# Reviewing a nanobody interface on the molybdopterin synthase sulfur carrier subunit

A tryptophan on a β-strand is the landmark of this site on the molybdopterin synthase sulfur carrier subunit from Actinomycetes. Around it lie strand leucines and serines, several charged side chains, and a C-terminal tail bearing prolines and a phenylalanine. The binder is a nanobody (VHH). All structures and binding effects described here are computed, not measured.

Target sequence: MAKVTVRYWAAAKAAAGTAEEPYEAVTLADALDAVRERHPGELTRVLRRCSFLVDSDPVGTRAHETVRLADGGTVEVLPPFAGG

Starting nanobody: QVQLVESGGGLVQAGGSLRLSCAASGRILDNTALAWFRRAPGKEREFVAAIFVADGSTYYTDSVKGRFTISRDHAKNTVSLQMNSLRPEDTAVYYCAALTRDPRTGALRASWGQGTRVTVSA

A model of the two together, with the target as the first chain:
């Protein structure tokens, strides 16, 4: 298990009601499952459209269950960019 | 491919100010966020601030909110970070990034600059 900080941008921040939260998880998929459990409403809906950075690196098209988290690491939650 | 070159780093006393600039070469698409990240000695790279190209929305990590301002000059194809009320913990190499989202897949791609060093002395 890694201790990570999940940070929310823009609409994700508004939906979470906070800028960041700590989580313990092994993979990105596990962390996002925990986020959805803590926030079953609007944030769960927003997450369907989000992109992610893990330790500042884009996840891209990698399956979330293959993305391992590092202790002290970060997950940035980026909702869709406006206008684009 | 967008290429990014940072400038404006240096040594400054606590409480002082610096303005970082990032010149982009190439076309920046509307589906891009321009961002600043930083890496402090012995730490991982962390998000500092971003501006969305399409609508100019800005976002900041909590530790810099109210002190740093990200802005974009579309005509000069630059993004800037005005850093006020600097603290020793702001000491880091600051990287400019272009985060472009593929509209079909949602995949995010990053282009990074080489970094500019900021040192804040007590």
């Amino acid at each position: 298990m890694a201790k990570v900080t999940v940070r929310y941008w823009a609409a994700a921040k508004a939906a979470a009601g906070t800028a960041e939260e700590p989580y313990e998880a092994v993979t990105l998929a596990d962390a996002l499952d925990a986020v959805r459990e803590r926030h079953p409403g609007e944030l769960t809906r927003v997450l369907r459209r989000c992109s992610f950075l893990v330790d500042s690196d884009p996840v891209g098209t990698r399956a979330h269950e293959t993305v391992r988290l590092a202790d002290g690491g970060t997950v940035e939650v980026l909702p869709p960019f406006a206008g684009g | 491919q967008v290429q990014l070159v940072e400038s404006g780093g240096g040594l400054v006393q606590a409480g002082g100010s610096l303005r970082l600039s990032c010149a982009a070469s190439g076309r920046i698409l509307d589906n891009t966020a321009l961002a600043w990240f930083r890496r402090a000695p012995g730490k991982e790279r962390e998000f500092v601030a971003a501006i969305f190209v399409a609508d100019g929305s800005t976002y900041y990590t909590d530790s810099v909110k109210g002190r740093f301002t990200i802005s974009r000059d579309h005509a000069k194809n630059t993004v800037s970070l005005q850093m006020n009320s600097l603290r020793p913990e702001d000491t880091a190499v600051y990287y400019c990034a272009a985060l472009t989202r593929d509209p079909r897949t949602g995949a995010l791609r990053a282009s990074w600059g080489q970094g500019t060093r900021v040192t804040v002395s007590a």

Numbering runs sequentially along each chain and follows no antibody scheme. In the starting model, binder Phe47, Ala50, Phe52 and Leu99 surround target Trp9, while binder Ala33, Phe52, Arg101 and Leu108 meet Phe81 in the target's tail. Each variant is built on the running best and compared with it.

## The target's tail and the region around its Trp9

A54W+R101L changes binder Ala54 in CDR2, which rests on target Ala82, and Arg101 in CDR3, which lies against target Pro80 and Phe81 and hydrogen-bonds to the Arg49 backbone. For this pair, the model expects binding to fall. No reliable pose emerges, so either the added bulk or the loss of arginine's hydrogen bond could be responsible. The starting design stays.

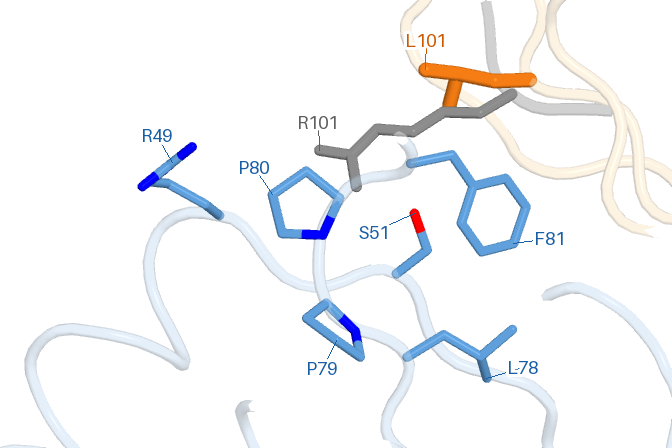
R101L near target Arg49, Pro80 and Phe81, with the old side chain in gray, the new one in orange and target residues in blue. Dashes in these pictures mark polar contacts in a single prediction; the description keeps to bonds found in a majority of the models.

Y59D replaces a CDR2 tyrosine that leans on target Ala10. With Y59D in place, predicted binding is far stronger than for the running best. The aspartate hydrogen-bonds to the backbone of target Ala10 and forms a salt bridge with Lys13 on the adjoining helix, while binder Phe47 gains contact with target Arg7. A carboxylate probably suits this basic patch better than a neutral ring does. Y59D is carried forward.

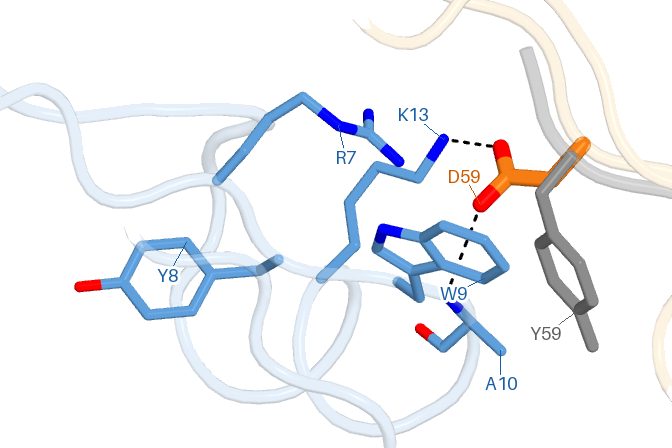
Y59D beside target Arg7, Trp9, Ala10 and Lys13.

T32S+D59Y trims a CDR1 threonine that only grazes target Phe81 and gives up the aspartate paired with target Lys13. Were the binder to take on both, the predicted result would be a loss of binding. Binder Ser32 remains peripheral, and Tyr59 returns to target Ala10 without the salt bridge or hydrogen bond, which is the likelier cause. Neither replacement is kept.

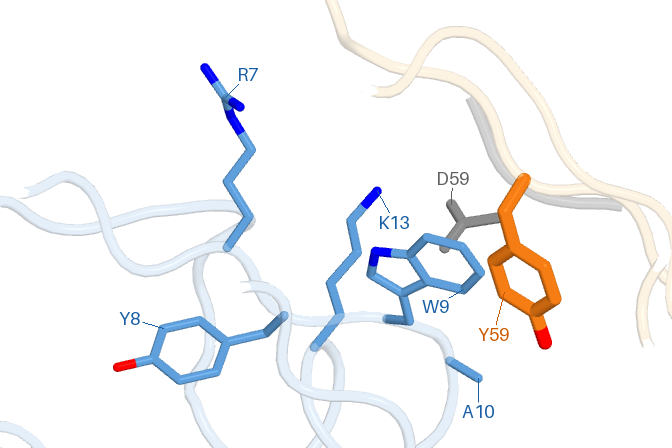
D59Y beside target Arg7, Trp9, Ala10 and Lys13.

## CDR3 along the target's Ser51 strand

L99V+G106Y alters binder Leu99, which touches target Trp9, and Gly106, whose backbone hydrogen-bonds to target Ser51. As modeled, the pair appears to leave binding essentially unaffected. Binder Val99 contacts target Leu78 instead of Trp9, and Tyr106 keeps the backbone bond while reaching target Arg49. Gains and losses may cancel, and the running best is unchanged.

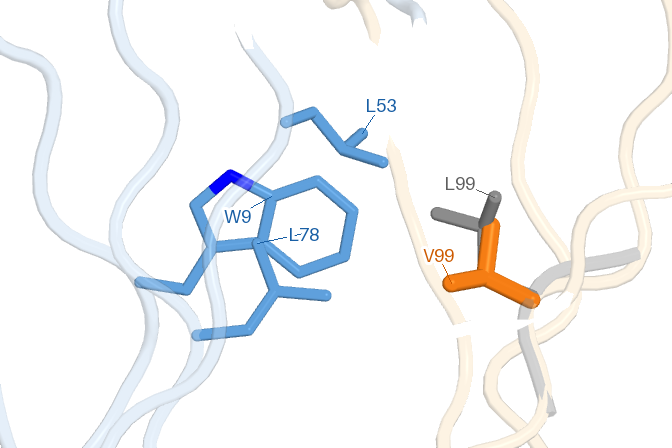
L99V among target Trp9, Leu53 and Leu78.

R101Y+L108H replaces binder Arg101, now hydrogen-bonded to target Ser51 and the Arg49 backbone and resting on Pro80 and Phe81. It also replaces binder Leu108, which contacts target Ser51, Leu53, Pro58 and Leu78. Swap in both and the nanobody ends up a far stronger binder in the prediction.

Binder Tyr101 settles on target Pro80. His108 hydrogen-bonds to target Ser51 through both backbone and side chain, bonds to the Pro79 backbone, and lies against Leu78 and Phe81. Histidine plausibly satisfies polar groups that leucine could only cover, though the credit cannot be divided between the replacements. The gain comes even though binder Asp59 and Gly106 lose their hydrogen bonds to target Ala10 and Ser51, respectively, and binder Glu44 approaches the like-charged target Asp55. Both replacements are carried forward.

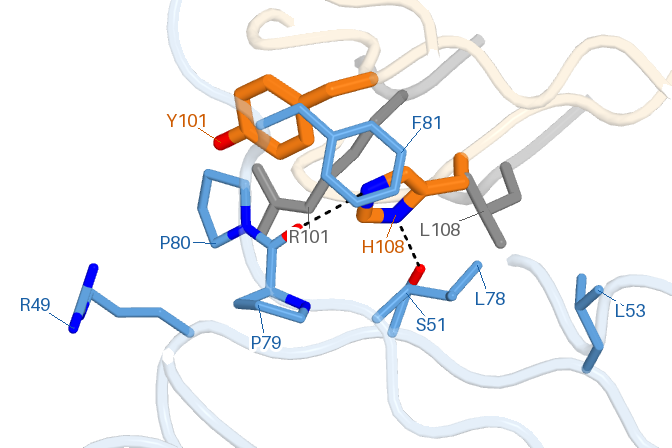
R101Y+L108H with target Ser51, Leu78, Pro79, Pro80 and Phe81.

## CDR1 and the target's basic patch

N31F puts an aromatic ring in place of a CDR1 asparagine that skims target Phe81, Ala82 and Gly83. Its status is a predicted affinity greatly diminished versus the running best. The model cannot place the complex with confidence, and the slight original contacts do not explain why. Asn31 may support the loop's shape, and it stays.

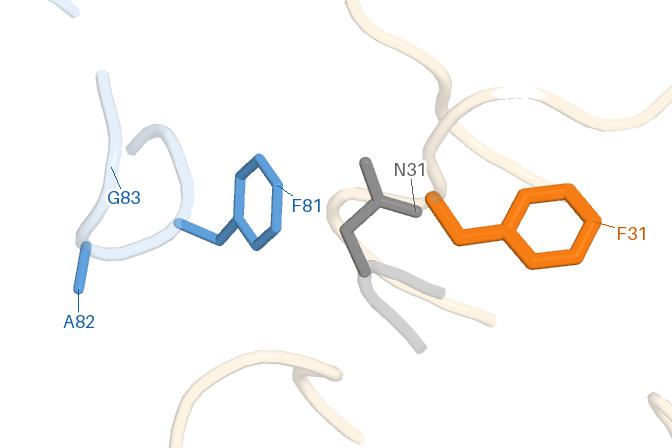
N31F near target Phe81, Ala82 and Gly83.

D59Y, on its own, replaces the binder aspartate that now forms salt bridges with target Arg7 and Lys13. For D59Y, the model expects binding to fall sharply. No dependable pose results, but this isolated reversal supports the inference that charge pairing anchors this side of the interface. Asp59 is retained.

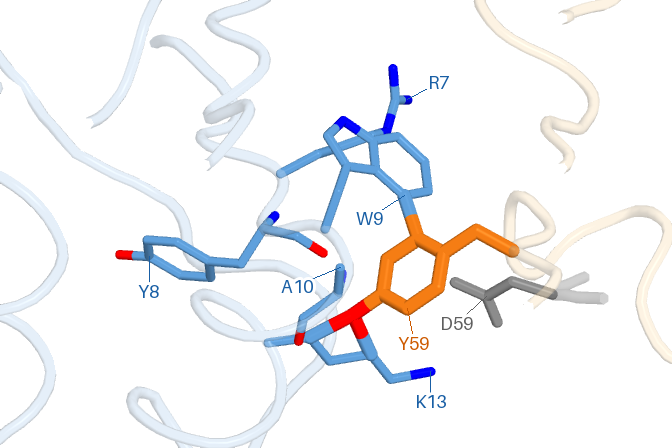
D59Y with target Arg7, Trp9, Ala10 and Lys13.

L29G removes a CDR1 side chain that has no consistent contact with the target. With L29G in place, computed binding is about the same as for the running best. Glycine makes no steady contact either, although binder Phe52 picks up target Ala10. The position seems to lie outside the interface, and the replacement is not adopted.

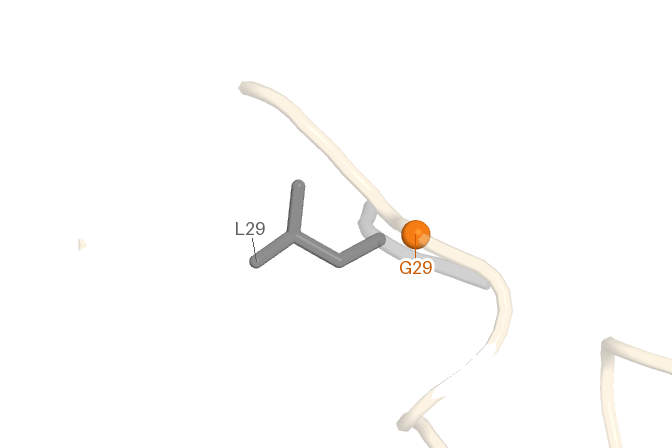
L29G, with no target residue close enough to be drawn.

N31F+L99V combines the CDR1 replacement beside the target's tail with a shortening of binder Leu99, which now touches target Trp9 and Leu53. Were the binder to take on this pair, the expected result would be a large loss of binding. The pose is uncertain. N31F alone also causes a large predicted loss, so it could account for this one without help from valine. The pair is dropped.

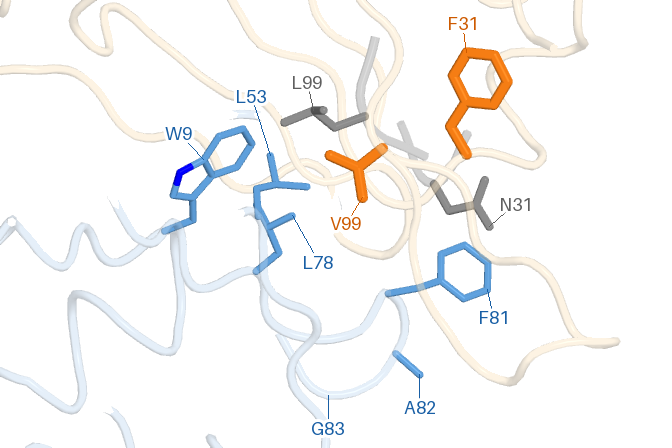
N31F+L99V with target Trp9, Leu53, Phe81 and Ala82.

## CDR3 between target Ser51 and Gly60

A107T+R109K changes binder Ala107, which sits against target Gly60, and Arg109, which has no lasting target contact. What is modeled here appears to enhance binding. Thr107 keeps target Gly60 and also reaches Ser51, while Lys109 remains unengaged. The somewhat larger threonine is the more plausible contributor, although neither replacement is tested alone. Both join the running best.

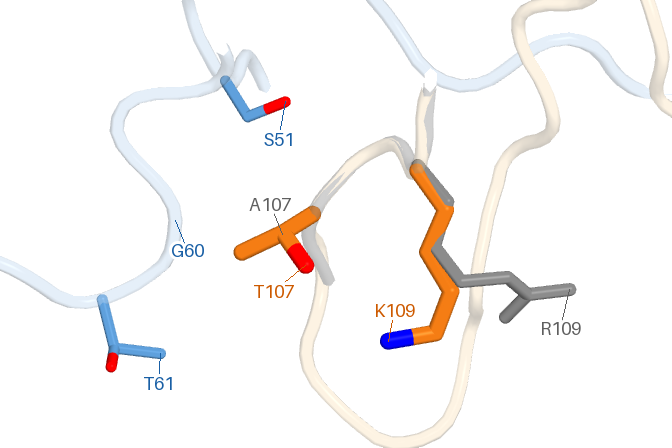
A107T+R109K near target Ser51, Gly60 and Thr61.

G106T+H108T replaces binder Gly106, which brushes target Arg49 and Ser51, and His108, with its hydrogen bonds to target Ser51 and Pro79 and its packing against Leu78 and Phe81. Swap in the threonines and the nanobody is predicted to bind much like the running best. Thr108 retains a hydrogen bond to target Ser51 and contact with Leu78. Binder Thr106 and Tyr101 both engage target Arg49, perhaps making up for the other histidine contacts. The variant is not carried forward.

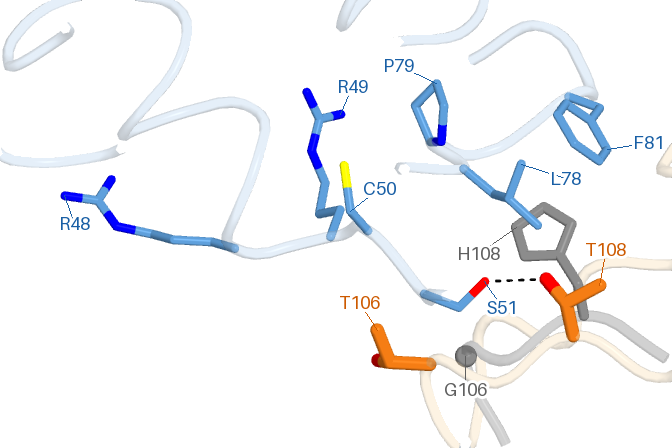
G106T+H108T with target Arg49, Ser51, Leu78, Pro79 and Phe81.

A54H+A110Y enlarges binder Ala54, at the fringe of target Ala82 and Gly83, and Ala110 in CDR3, which rests on target Pro58. Predicted affinity stands far below that of the running best. Yet His54 hydrogen-bonds to the target's Ala82 backbone, and Tyr110 bonds to target Ser51 while covering Leu53, Pro58 and Leu78. Meanwhile, binder Thr107 loses target Ser51 and Gly60, and Leu99 loses target Leu53. The added bulk may displace CDR3 from a better fit, and both alanines stay.

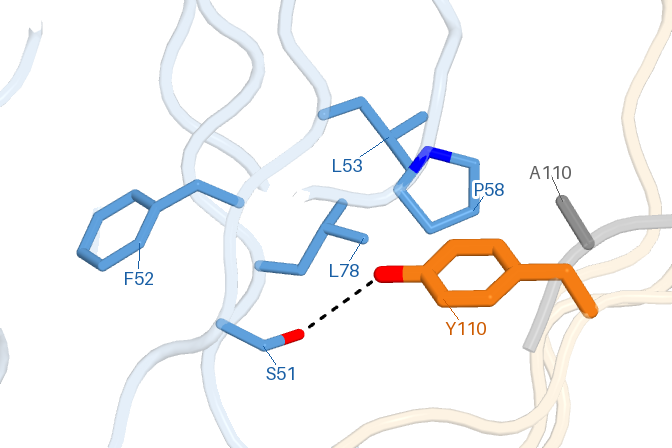
A110Y among target Ser51, Leu53, Pro58 and Leu78.

## The packing around target Trp9 and Phe81

A33V+D59Y changes the CDR1 alanine touching target Phe81 and the aspartate paired with target Arg7 and Lys13. For this variant, the model expects binding to fall steeply. Binder Val33 contacts target Trp9 instead, and His108 also loses target Phe81. Tyr59 lies across target Trp9, Ala10 and Lys13 and bonds to the Ala10 backbone, but forms no salt bridge. The missing charge is probably enough to explain the result, leaving valine's effect unknown. Neither is kept.

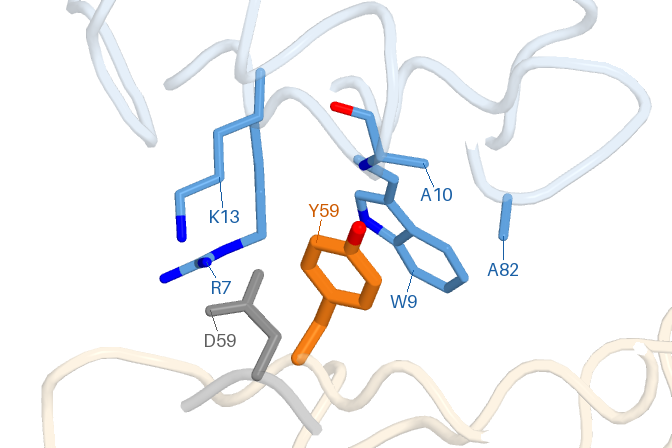
D59Y among target Arg7, Trp9, Ala10 and Lys13.

A33K+T107N replaces the same binder alanine on target Phe81, along with the threonine on target Ser51 and Gly60. With both in place, modeled binding is far weaker than for the running best, which stands. There is no trustworthy pose to inspect. A long, charged lysine may fit poorly between the target's aromatic rings, but the asparagine could also contribute.

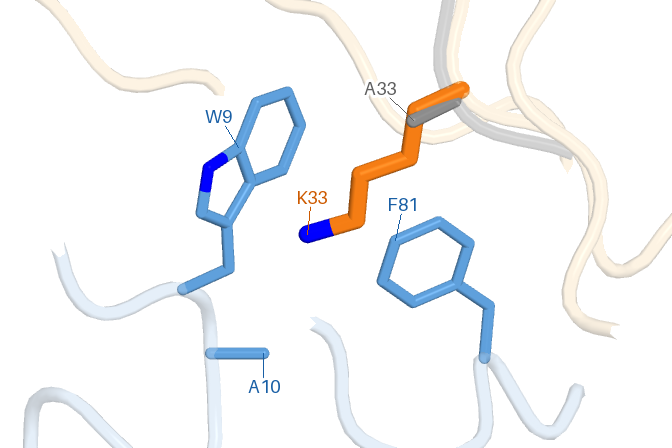
A33K laid onto the earlier design's pose, near target Trp9, Ala10 and Phe81.

L99W+T107Y introduces large rings at binder Leu99, which meets target Trp9 and Leu53, and Thr107, which meets target Ser51 and Gly60. Were the binder to take them on, the computed result would be a severe loss of binding. The model finds no convincing arrangement, so crowding at one or both positions is only a guess. The running best is unchanged.

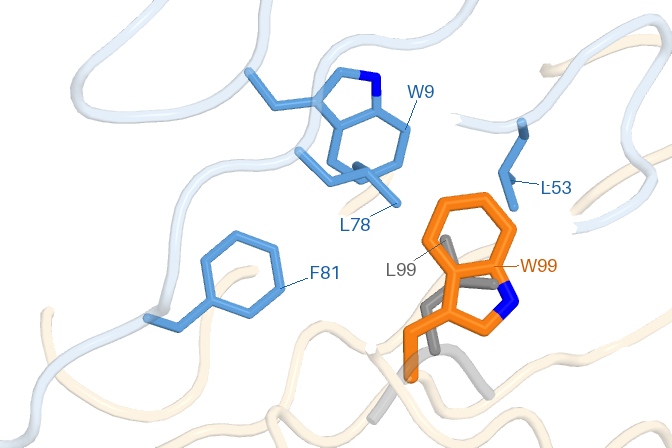
L99W among target Trp9, Leu53, Leu78 and Phe81.

## The polar contacts of CDR2 and CDR3

D59Y+H108L restores starting residues in place of binder Asp59, paired with target Arg7 and Lys13, and His108, bonded to target Ser51 and Pro79. In the model, this double reversal appears to impair binding greatly, and no reliable pose forms. The loss of polar side chains is a reasonable explanation, but D59Y alone behaves similarly, so leucine's cost cannot be read here. Neither reversal is kept.

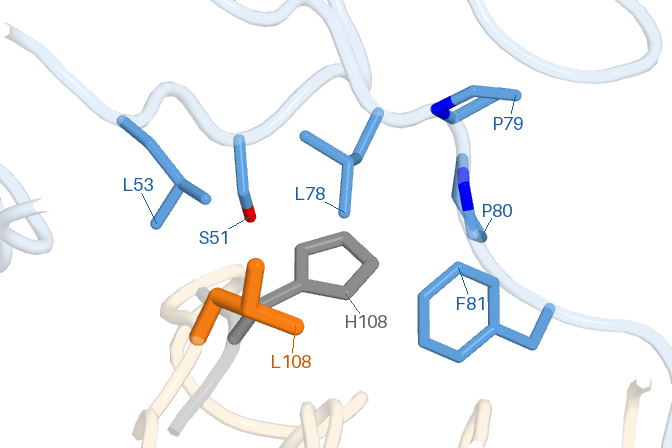
H108L with target Ser51, Leu78, Pro79 and Phe81.

D59E+H108Y revisits the same salt bridges and hydrogen bonds with a longer acid and a larger ring. Swap these in and the nanobody ends up a far weaker predicted binder. Glu59 keeps target Lys13, touches Trp9 and bonds to the Ala10 backbone, but does not pair with Arg7. Tyr108 keeps target Leu78 and Pro79 but lacks the Ser51 bonds and Phe81 contact. Side-chain reach seems to matter at one or both positions, and the variant is set aside.

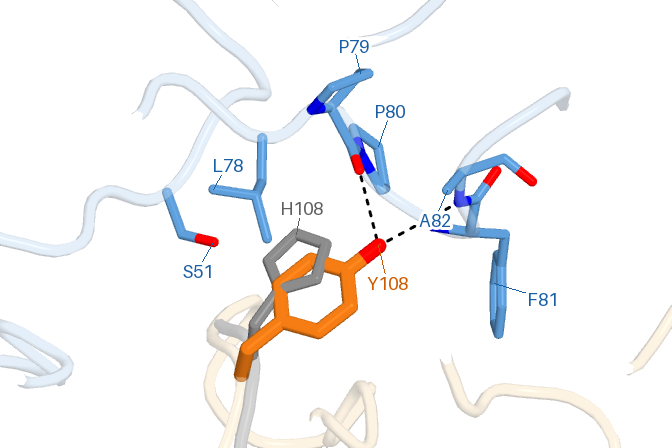
H108Y with target Ser51, Leu78, Pro79 and Phe81.

## Target Pro80 and the CDR2 surface

Y101I replaces the CDR3 tyrosine lying on target Pro80. Its status is a predicted affinity diminished versus the running best. Isoleucine holds no steady target contact, and a new contact between binder Thr105 and target Thr61 apparently does not compensate. Aromatic faces often stack well on proline, and the shorter, branched side chain probably cannot reach it. Tyr101 stays.

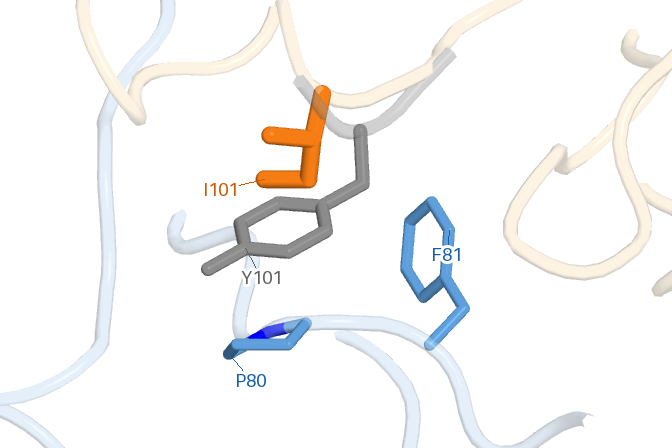
Y101I beside target Pro80 and Phe81.

A50Y+A54L enlarges CDR2 Ala50, which sits against target Trp9, and Ala54, which lightly touches target Ala82 and Gly83. For this pair, the model expects binding to fall. Tyr50 contacts target Trp9 and bonds to the Ala10 backbone, and Leu54 reaches target Ala82. However, binder Phe52 loses target Trp9, and binder Asp62 comes near the like-charged target Glu20. The larger side chains may shift the nanobody at the expense of existing packing. Neither is adopted.

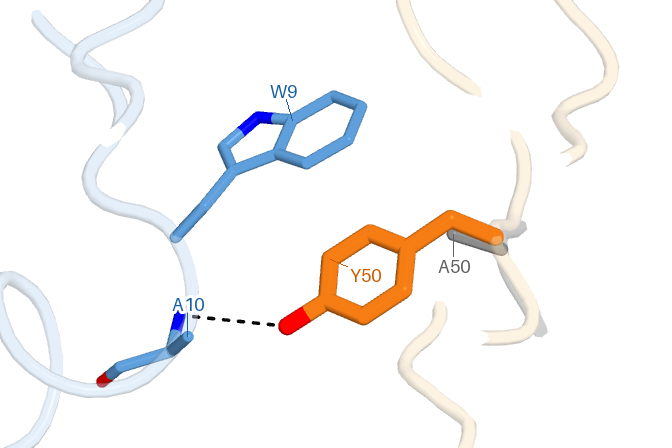
A50Y beside target Trp9 and Ala10.

## The interface as a whole

The best design overall is Y59D+R101Y+A107T+L108H+R109K. It is predicted to bind far better than the starting nanobody, and its interface is modeled with confidence.

Final sequence: QVQLVESGGGLVQAGGSLRLSCAASGRILDNTALAWFRRAPGKEREFVAAIFVADGSTDYTDSVKGRFTISRDHAKNTVSLQMNSLRPEDTAVYYCAALTYDPRTGTHKASWGQGTRVTVSA

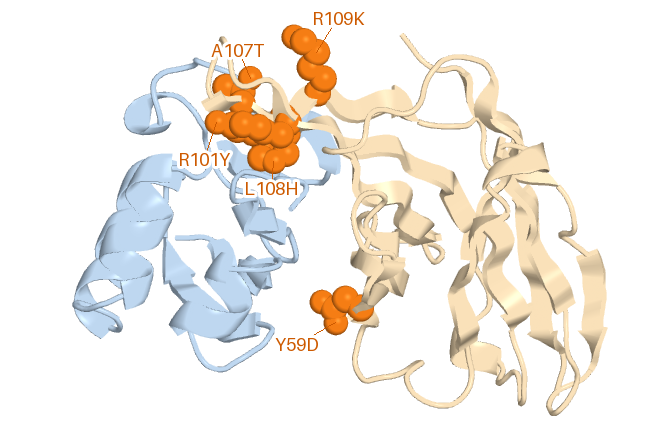
The final complex, with the target in pale blue, the binder in pale orange and side chains that differ from the start as orange spheres.

The predictions favor a hydrophobic center flanked by well-placed polar groups. Binder Phe37, Phe47, Ala50, Phe52 and Leu99 enclose target Trp9, while binder Ala33, Phe52 and His108 meet target Phe81. The best-supported preference is aspartate at binder position 59, facing target Arg7 and Lys13. Glutamate, tried only alongside another replacement, does not reproduce that pairing.

In CDR3, the models favor tyrosine at 101 against target Pro80 and a compact hydrogen-bonding residue at 108 for target Ser51. Histidine serves there, as does threonine when accompanied by G106T. A small side chain such as threonine at 107 appears to suit target Ser51 and Gly60.

The predictions argue directly against tyrosine at binder position 59, phenylalanine at 31 and isoleucine at 101. Paired replacements also suggest avoiding lysine at 33 and bulky residues at 50, 54, 99, 107 and 110, though individual blame is unresolved. On this surface, larger side chains can make new contacts while predicted binding falls, so the favored replacements add polar partners and preserve the packing around target Trp9 and Phe81.